Biochemist: How does a binder grip a surface where oily side chains lie among loops with exposed polar backbone? It has to cover the hydrocarbon without stranding groups that would otherwise bond to water. Here the target is a Cupin 2 conserved barrel domain-containing protein from Physalacriaceae, and its partner is a 64-residue minibinder.

Target sequence: MAAELPEMITIGKGVTVTFLKDNKYETRISASGVPGDEELSLPLHWHEKHDEYVLVVEGKLQMTRGTEIRVYGPEDGEQMFERGIPHSLKSVGNCVILDRTVPDDSIKQLFIRNMMAGGSMSTDFFDIMHNCYYGDVIPSLPGGIHWLEKAFLTLFGYYIAPLLGYQRKIKTL

Starting binder: PFPIIEAILYFYFGDDYKSLDFDDEDDFDAMADLARKRAGGDEVEAIYYYNFLYWFYLFYFSLK

Computed backbone of the complex, before any changes:
């Protein structure tokens, strides 16, 4: 079962994620920048148990980090999102980035695969909250109060979603 | 929409929440416009309010 998971998945038109092996980085994410194709767009969130590192290797990526919004390119080097720091990512045209987490425990890979388990990016709130809970992805809410954001995720992702019959389609890699 | 949903939206956006189309789950321009209006020119705050509207829309349409 786990041995047949694809190395590359399409998460939107012109947007791909490749899960890297034997590499410092865990994933490569690419947005084509072709007119009509989608942008890489990751909503504002934070991680409780992982630090995240992003390196732009081609093109431009708009990063929101804490109270800063800035466009980054390859010349800017590796950028760090410490656990607890809200961040979001949006590609600007063509964009290729490398991503890794500390600890490197494959939780982000599992999260991405479950978000895509239906063949396209999930748009079901309870499915998303369930996957976010186990993926260490805490959505940011107005006010920026971390314990409320965690409580929100726990209520919907851990308690309600399973009661409604939601479960992760992939539990291990 | 459910009364508690409208009460939550009113709390965050006042009467301006009525610009949202609860029959169109893909009306992202309306969400962005409302978020920018609520944020009063602060780009980071606009991202927070847009993110909230995004989750709220997904929640609402997942119940229907």
């Amino acid at each position: 079962m786990a041995a047949e998971l694809p190395e590359m998945i399409t998460i939107g038109k012109g947007v791909t994620v490749t899960f890297l092996k034997d590499n410092k980085y865990e994933t490569r994410i690419s947005a084509s920048g072709v007119p009509g194709d989608e942008e890489l767009s990751l909503p504002l969130h934070w991680h409780e148990k992982h630090d995240e590192y992003v390196l732009v290797v081609e093109g431009k990526l708009q990063m929101t980090r804490g109270t800063e919004i800035r466009v980054y390119g390859p010349e800017d080097g590796e950028q760090m999102f410490e656990r607890g720091i809200p961040h979001s990512l949006k590609s600007v045209g063509n964009c290729v980035i490398l991503d890794r987490t500390v600890p490197d425990d494959s939780i982000k890979q599992l999260f991405i695969r479950n978000m895509m388990a239906g063949g396209s990016m999930s748009t079901d709130f309870f499915d998303i909250m369930h996957n976010c809970y186990y993926g260490d992805v805490i959505p940011s809410l107005p006010g920026g109060i971390h314990w409320l954001e965690k409580a929100f995720l726990t209520l919907f992702g851990y308690y309600i979603a399973p009661l409604l019959g939601y479960q992760r389609k992939i539990k291990t890699l | 929409p459910f009364p508690i949903i409208e009460a939550i939206l009113y709390f965050y956006f006042g009467d301006d929440y009525k610009s949202l189309d609860f029959d169109d789950e893909d009306d992202f321009d309306a969400m962005a416009d409302l978020a920018r209006k609520r944020a009063g020119g602060d780009e980071v705050e606009a991202i927070y309010y847009y993110n909230f509207l995004y989750w709220f829309y997904l929640f609402y349409f997942s119940l229907k």

Structural biologist: All the structures and binding outcomes here are computed, not measured. The starting binder mainly uses its fourth helix, which runs from target I69, past target L44 and the loop around P142, to target F125 and F126. Mutations are always in the binder, and each candidate is built on the running best and compared with it.

Biochemist: Is binding lost with W55->Y?

Structural biologist: No, a gain is predicted, and this becomes the running best. On the fourth helix, W55 lies against target P43, I128, M129 and P139, whereas tyrosine keeps only M129 and P139. The smaller ring may fit more comfortably, though the contacts alone don't explain the gain.

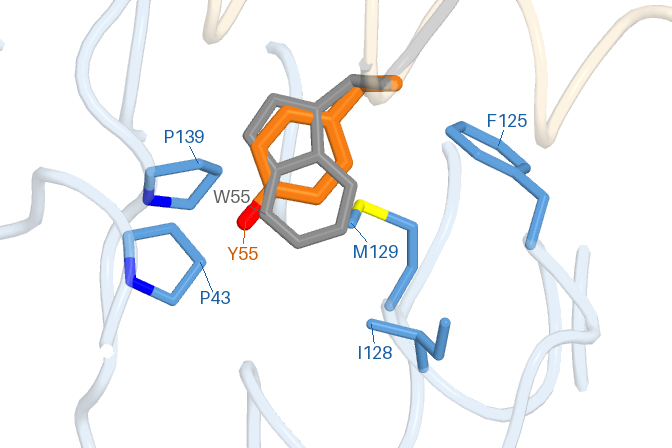
W55->Y, with the old side chain gray, the new one orange, and target P43, F125, I128, M129 and P139 blue. Each close-up shows one of several predicted models, with close polar atoms joined by dashes; the text counts only contacts that most of the models share.

Biochemist: How does Y12->E/N51->D change affinity for the target?

Structural biologist: It probably lowers it, by the prediction. In the first helix, position 12 loses its contact with target P142. Binder N51 hydrogen-bonds to the backbone of target L44 and S140; aspartate keeps the L44 bond and touches P43, but loses S140. Burying a charge there may be costly, although either mutation could be responsible.

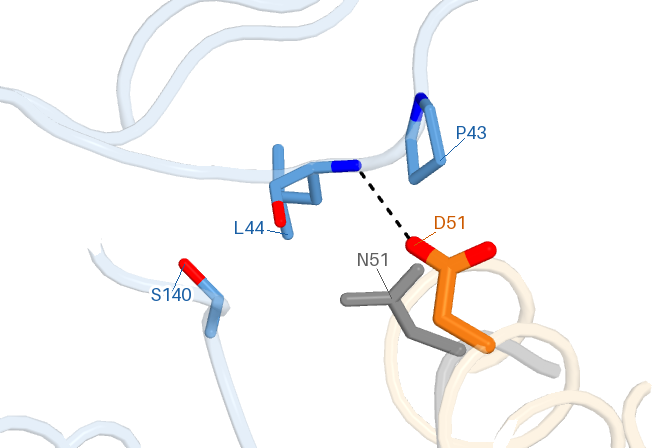
N51->D beside target P43, L44 and S140.

Biochemist: Would you tag Y48->Q as better, worse or a tie?

Structural biologist: Worse in predicted binding. Binder Y48 spans target L44, S140, L141 and P142. Glutamine hydrogen-bonds to S140 and still meets L141 and P142, but no longer reaches L44. The new bond apparently cannot replace that broader coverage.

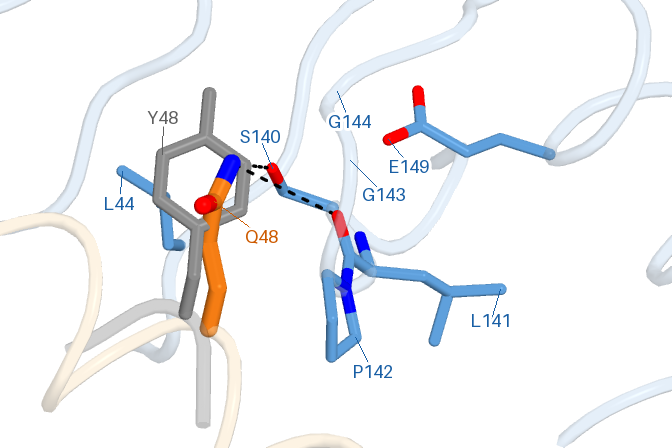
Y48->Q with target L44, E149 and the loop from S140 to G144.

Biochemist: Does I47->Q/S62->R cost any binding?

Structural biologist: No, modelled binding improves, and both mutations join the running best. Q47 gives up target I69, stays against L44 and T64, and hydrogen-bonds to T64 and S88, whose hydroxyls suit an amide. R62 stays against target F126 and trades serine's bond to the F125 backbone for a salt bridge with D124 and a hydrogen bond to Y166. Binder V44 also gains target T64, and binder Y48 gains target G144. This candidate alone cannot apportion the credit.

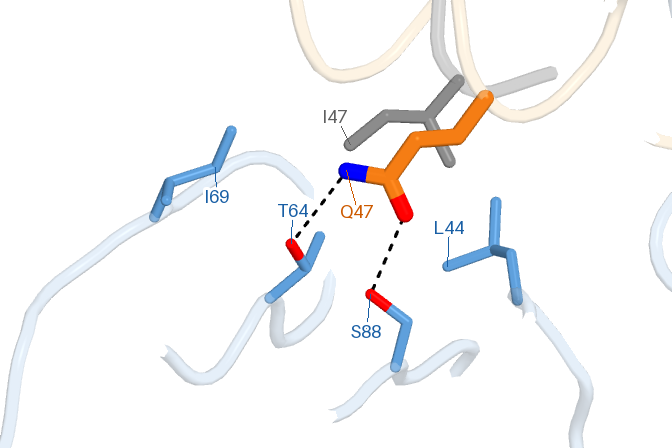
I47->Q among target L44, T64, I69 and S88.

Biochemist: What does F52->L do to affinity?

Structural biologist: It is expected to leave it about unchanged, so F52 stays. Either side chain rests on target P142, suggesting that this contact doesn't require an aromatic ring. Binder Y55 picks up target F125, with no evident benefit.

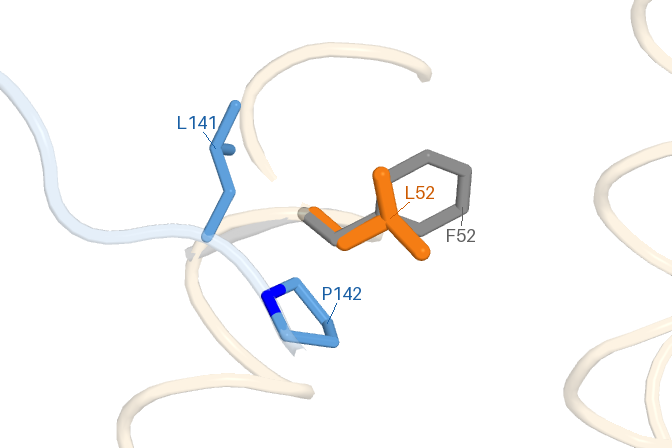
F52->L next to target L141 and P142.

Biochemist: Better, worse or a tie for E43->R?

Structural biologist: A predicted tie. Arginine keeps glutamate's contact with target I69 and adds a hydrogen bond to Q62. Neither that bond nor the reversed charge brings a clear advantage, so E43 remains.

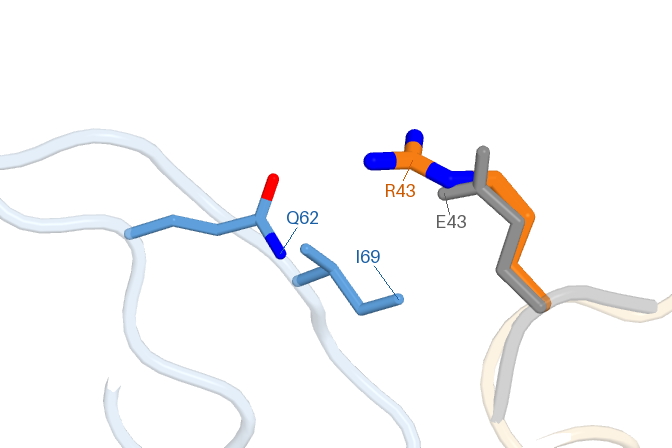
E43->R near target Q62 and I69.

Biochemist: Is binding lost with N51->E/R62->L?

Structural biologist: Yes, predicted binding falls sharply. The running best has N51 bonded to the backbone of target L44 and S140, and R62 engaging target D124, F126 and Y166. This candidate cannot be placed reliably on the target, so its contacts are unknown. A carboxylate facing backbone carbonyls could be unfavorable, but the effects of the two mutations aren't separated.

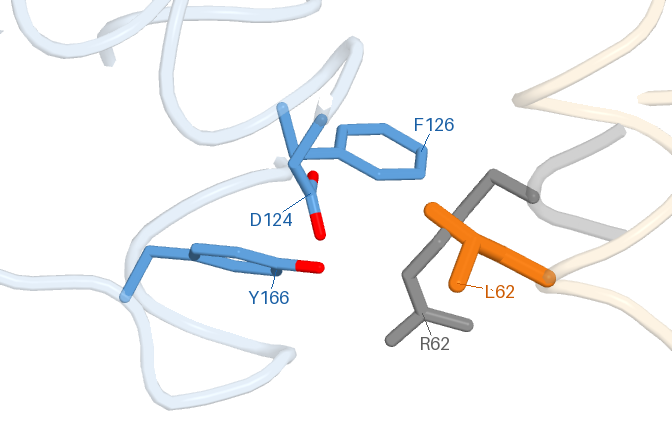
R62->L with target D124, F126 and Y166.

Biochemist: How does D27->A affect affinity?

Structural biologist: It probably raises it, according to the prediction, and A27 is carried forward. The position lies in the third helix, where neither residue makes lasting contact with the target, so contacts offer no explanation. Alanine favors helices more than aspartate does and might steady the binder's fold.

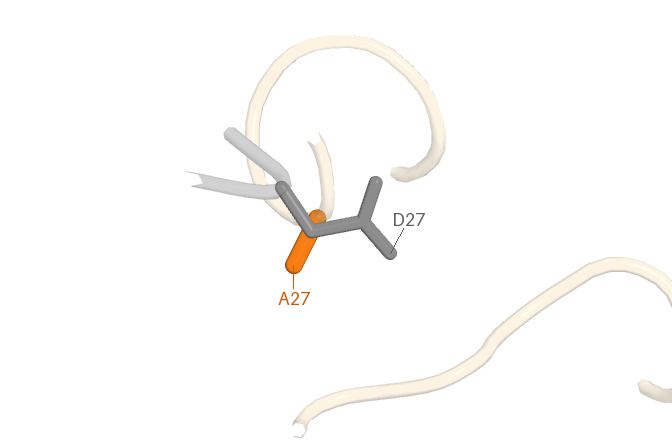
D27->A, with no target residue close enough to show.

Biochemist: Which tag fits L58->I: better, worse or tie?

Structural biologist: Tie, as computed, so L58 stays. Leucine touches target T123 and F125, while isoleucine, which branches nearer the backbone, reaches only F125. Binder F59 also loses target F126. Those losses appear tolerable.

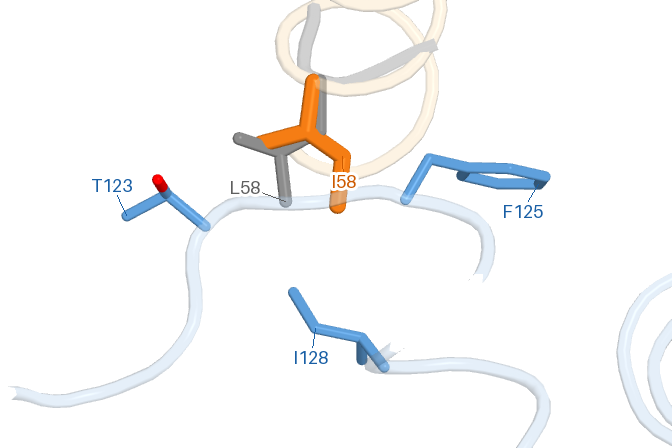
L58->I beside target T123, F125 and I128.

Biochemist: Does binding suffer with E43->A?

Structural biologist: No, it's predicted to be preserved, though without a gain to carry forward. Glutamate lies against target I69 and alanine only grazes it, which suggests that this contact contributes little.

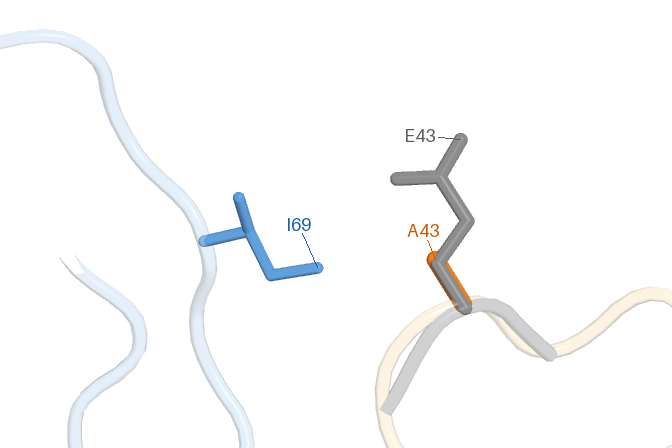
E43->A near target I69.

Biochemist: How does Y48->S/L58->V change affinity?

Structural biologist: It is expected to lower it. S48 retains target L141 and P142 but loses L44, S140 and G144. V58 keeps target F125 and loses T123. Since isoleucine at 58 sheds T123 without clear harm, I suspect position 48, although neither mutation appears alone.

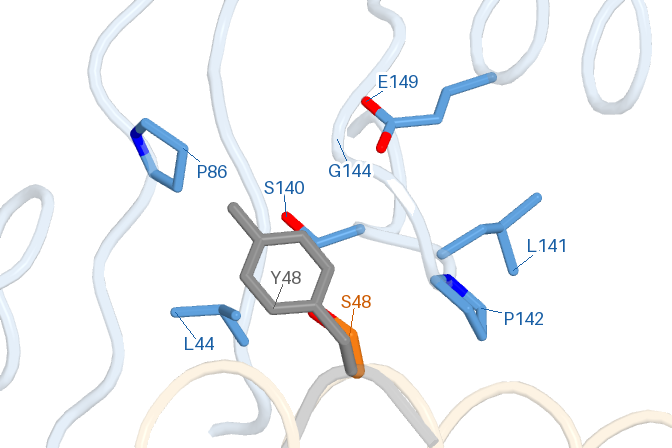
Y48->S with target residues including L44, S140, L141, P142 and G144.

Biochemist: Is L58->Y better, worse or a tie?

Structural biologist: A tie in modelled binding, so leucine remains. Tyrosine keeps target T123 and F125 and extends to I128, while binder F59 loses target F126. There seems to be room for a ring, but no net reward.

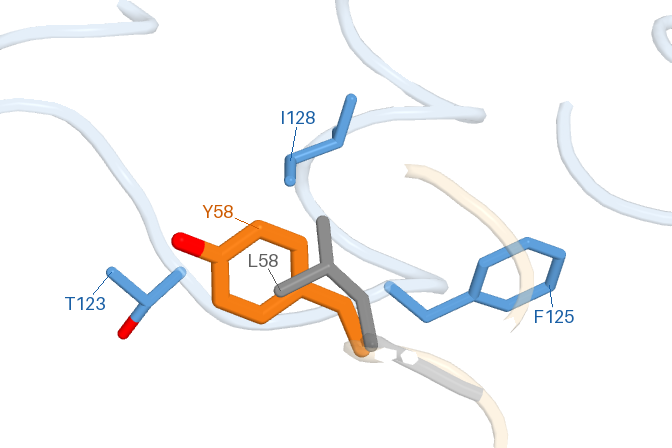
L58->Y alongside target T123, F125 and I128.

Biochemist: With A27 now in the binder, is binding lost with F52->L?

Structural biologist: No, it's again preserved in the prediction, and F52 is retained. Leucine covers target P142 as phenylalanine does, and this time binder Y55 gains target L141. Either hydrophobic side chain seems adequate against the proline ring.

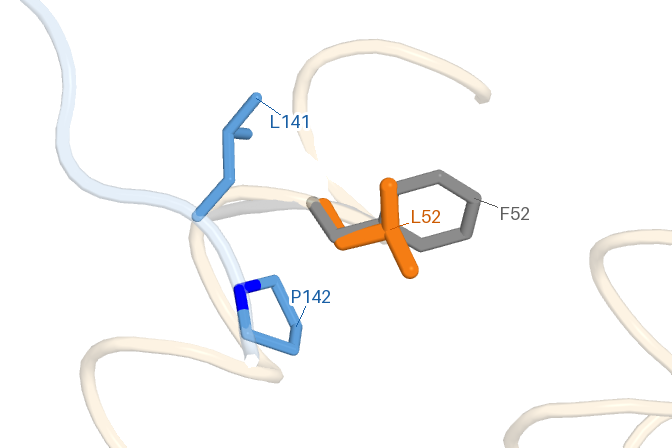
F52->L beside target L141 and P142.

Biochemist: What happens to affinity with E43->M?

Structural biologist: Probably little, as modelled, and the running best stands. Methionine might seem a natural partner for target I69, yet it only brushes the residue that glutamate rests against. Added hydrophobicity buys nothing evident here.

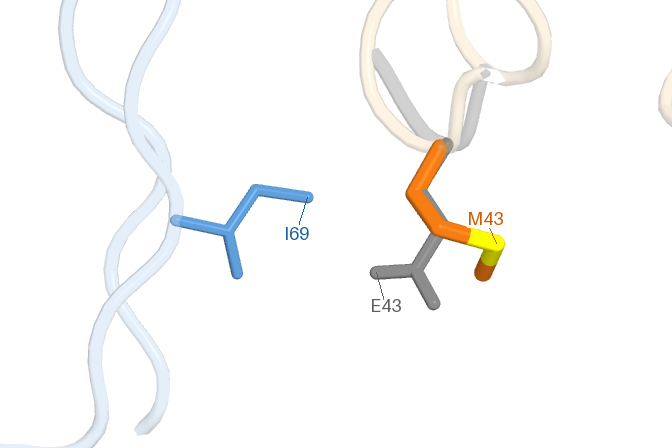
E43->M next to target I69.

Biochemist: How would you tag F56->L: better, worse or tie?

Structural biologist: Better in predicted binding, and L56 enters the running best. Although it sits on the fourth helix, neither residue holds a steady contact with the target. The interface doesn't explain the gain; a change in the binder's own packing is one possibility.

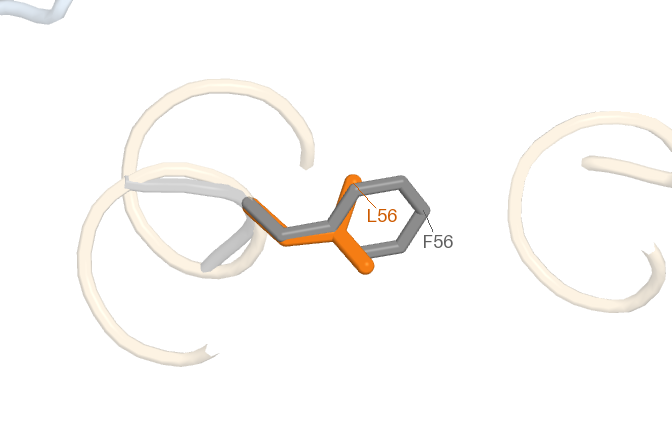
F56->L, with no target residue near enough to be drawn.

Biochemist: Does Y12->F weaken binding?

Structural biologist: No, computed binding holds about level, and Y12 stays. In the running best, tyrosine only skims target P142, and phenylalanine does the same. The hydroxyl appears dispensable.

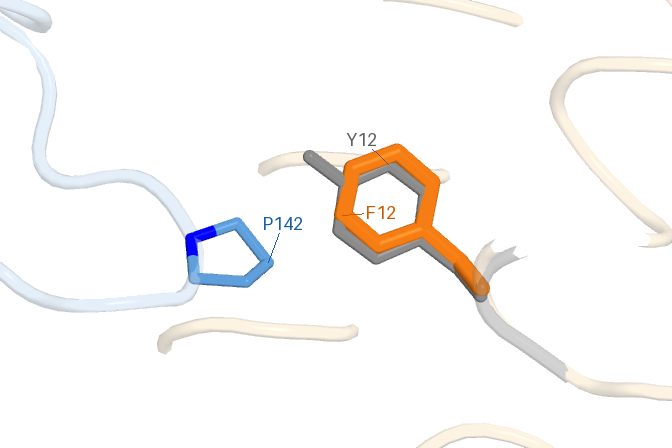
Y12->F near target P142.

Biochemist: How does N51->Q change affinity?

Structural biologist: The prediction leaves it about the same, so N51 is kept. Glutamine preserves the hydrogen bonds to the backbone of target L44 and S140 and leans on L44, while binder Y48 loses target G144. Both amides can donate hydrogen bonds, which carboxylates cannot. That may explain the poorer candidates with acids here, though each carries another mutation.

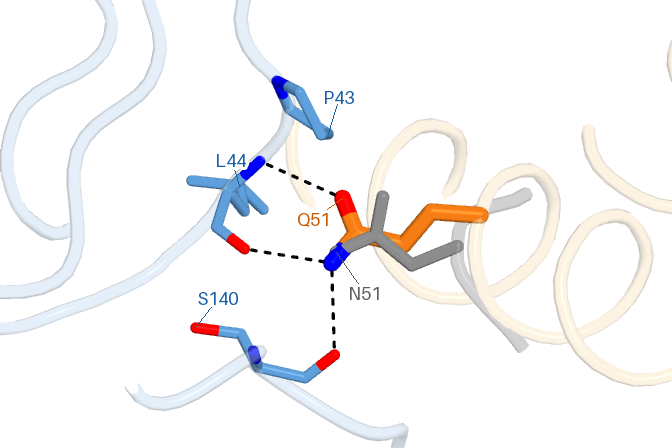
N51->Q with target P43, L44 and S140.

Biochemist: Better, worse or a tie for the reversion R62->S?

Structural biologist: A predicted tie, and R62 stays. Serine still touches target F126 but lacks the salt bridge to D124 and the bond to Y166. Those links seem to add little, which points to Q47 as the likelier source of the gain from I47->Q/S62->R.

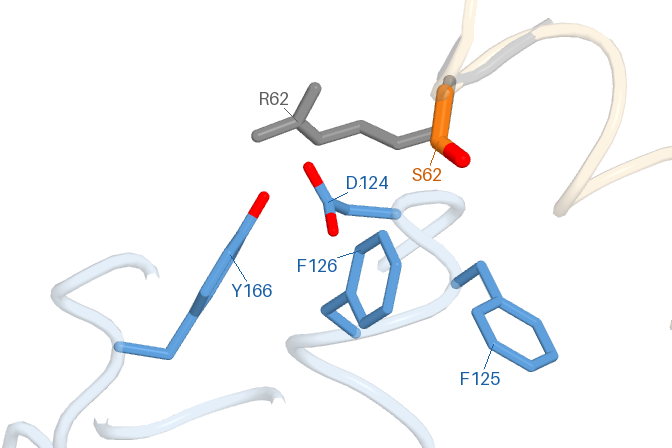
R62->S beside target D124, F125, F126 and Y166.

Biochemist: Is binding lost with Y48->R?

Structural biologist: No, it's expected to be preserved, and Y48 remains. Arginine covers target L44, S140, L141, P142 and G144 as tyrosine does, and hydrogen-bonds to S140. Binder E45 gains contact with target P142 and a bond to the G143 backbone, and binder Y55 meets target F125. Arginine's long chain and flat tip plausibly supply the reach that glutamine and serine lack.

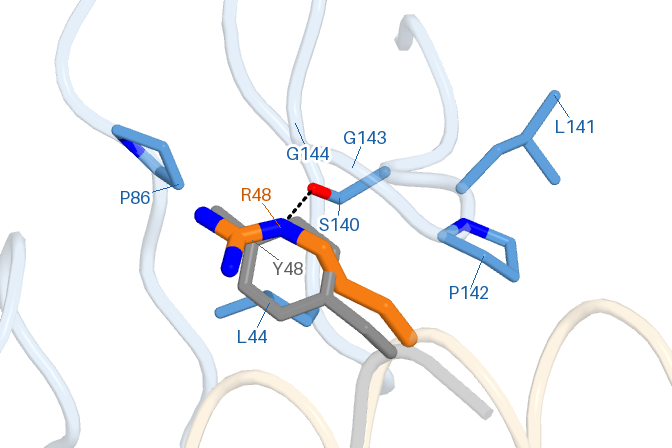
Y48->R with target L44, P86 and the loop from S140 to G144.

Biochemist: Which design ranks best overall?

Structural biologist: The one carrying D27->A/I47->Q/W55->Y/F56->L/S62->R. Its predicted binding is far better than that of the starting binder, and its interface is modelled with confidence.

Final binder: PFPIIEAILYFYFGDDYKSLDFDDEDAFDAMADLARKRAGGDEVEAQYYYNFLYYLYLFYFRLK

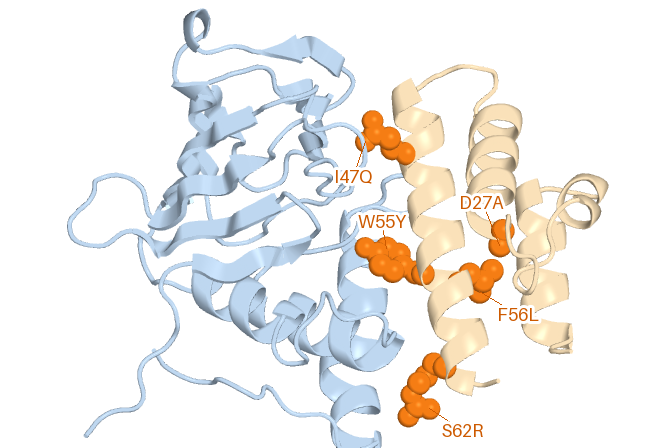
The whole final complex, with the target pale blue, the binder pale orange and the side chains that differ from the start as orange spheres.

Biochemist: So what does this target want from a binder?

Structural biologist: The predictions favor a helix that combines hydrophobic coverage with well-placed neutral amides. At binder position 47, they favor glutamine, bonding to target T64 and S88. At 51, asparagine or glutamine can engage the backbone of target L44 and S140. Position 48 calls for a large side chain, tyrosine or arginine, that bridges target L44 and the P142 loop.

Further along the binder, phenylalanine or leucine at 52 covers target P142, and tyrosine is preferred to tryptophan at 55, against target M129 and P139. Leucine, isoleucine or tyrosine at 58 meets target F125. Binder V44, Y49 and F59 add packing, but no candidate varies them. Binder positions 43 and 62 show no clear reward for extra polar bonds, while A27 and L56 are favored without steady target contact.

The predictions argue against shortening position 48 to glutamine or serine, and against an acid at 51, with the caution that the evidence on serine and on both acids comes only from paired mutations.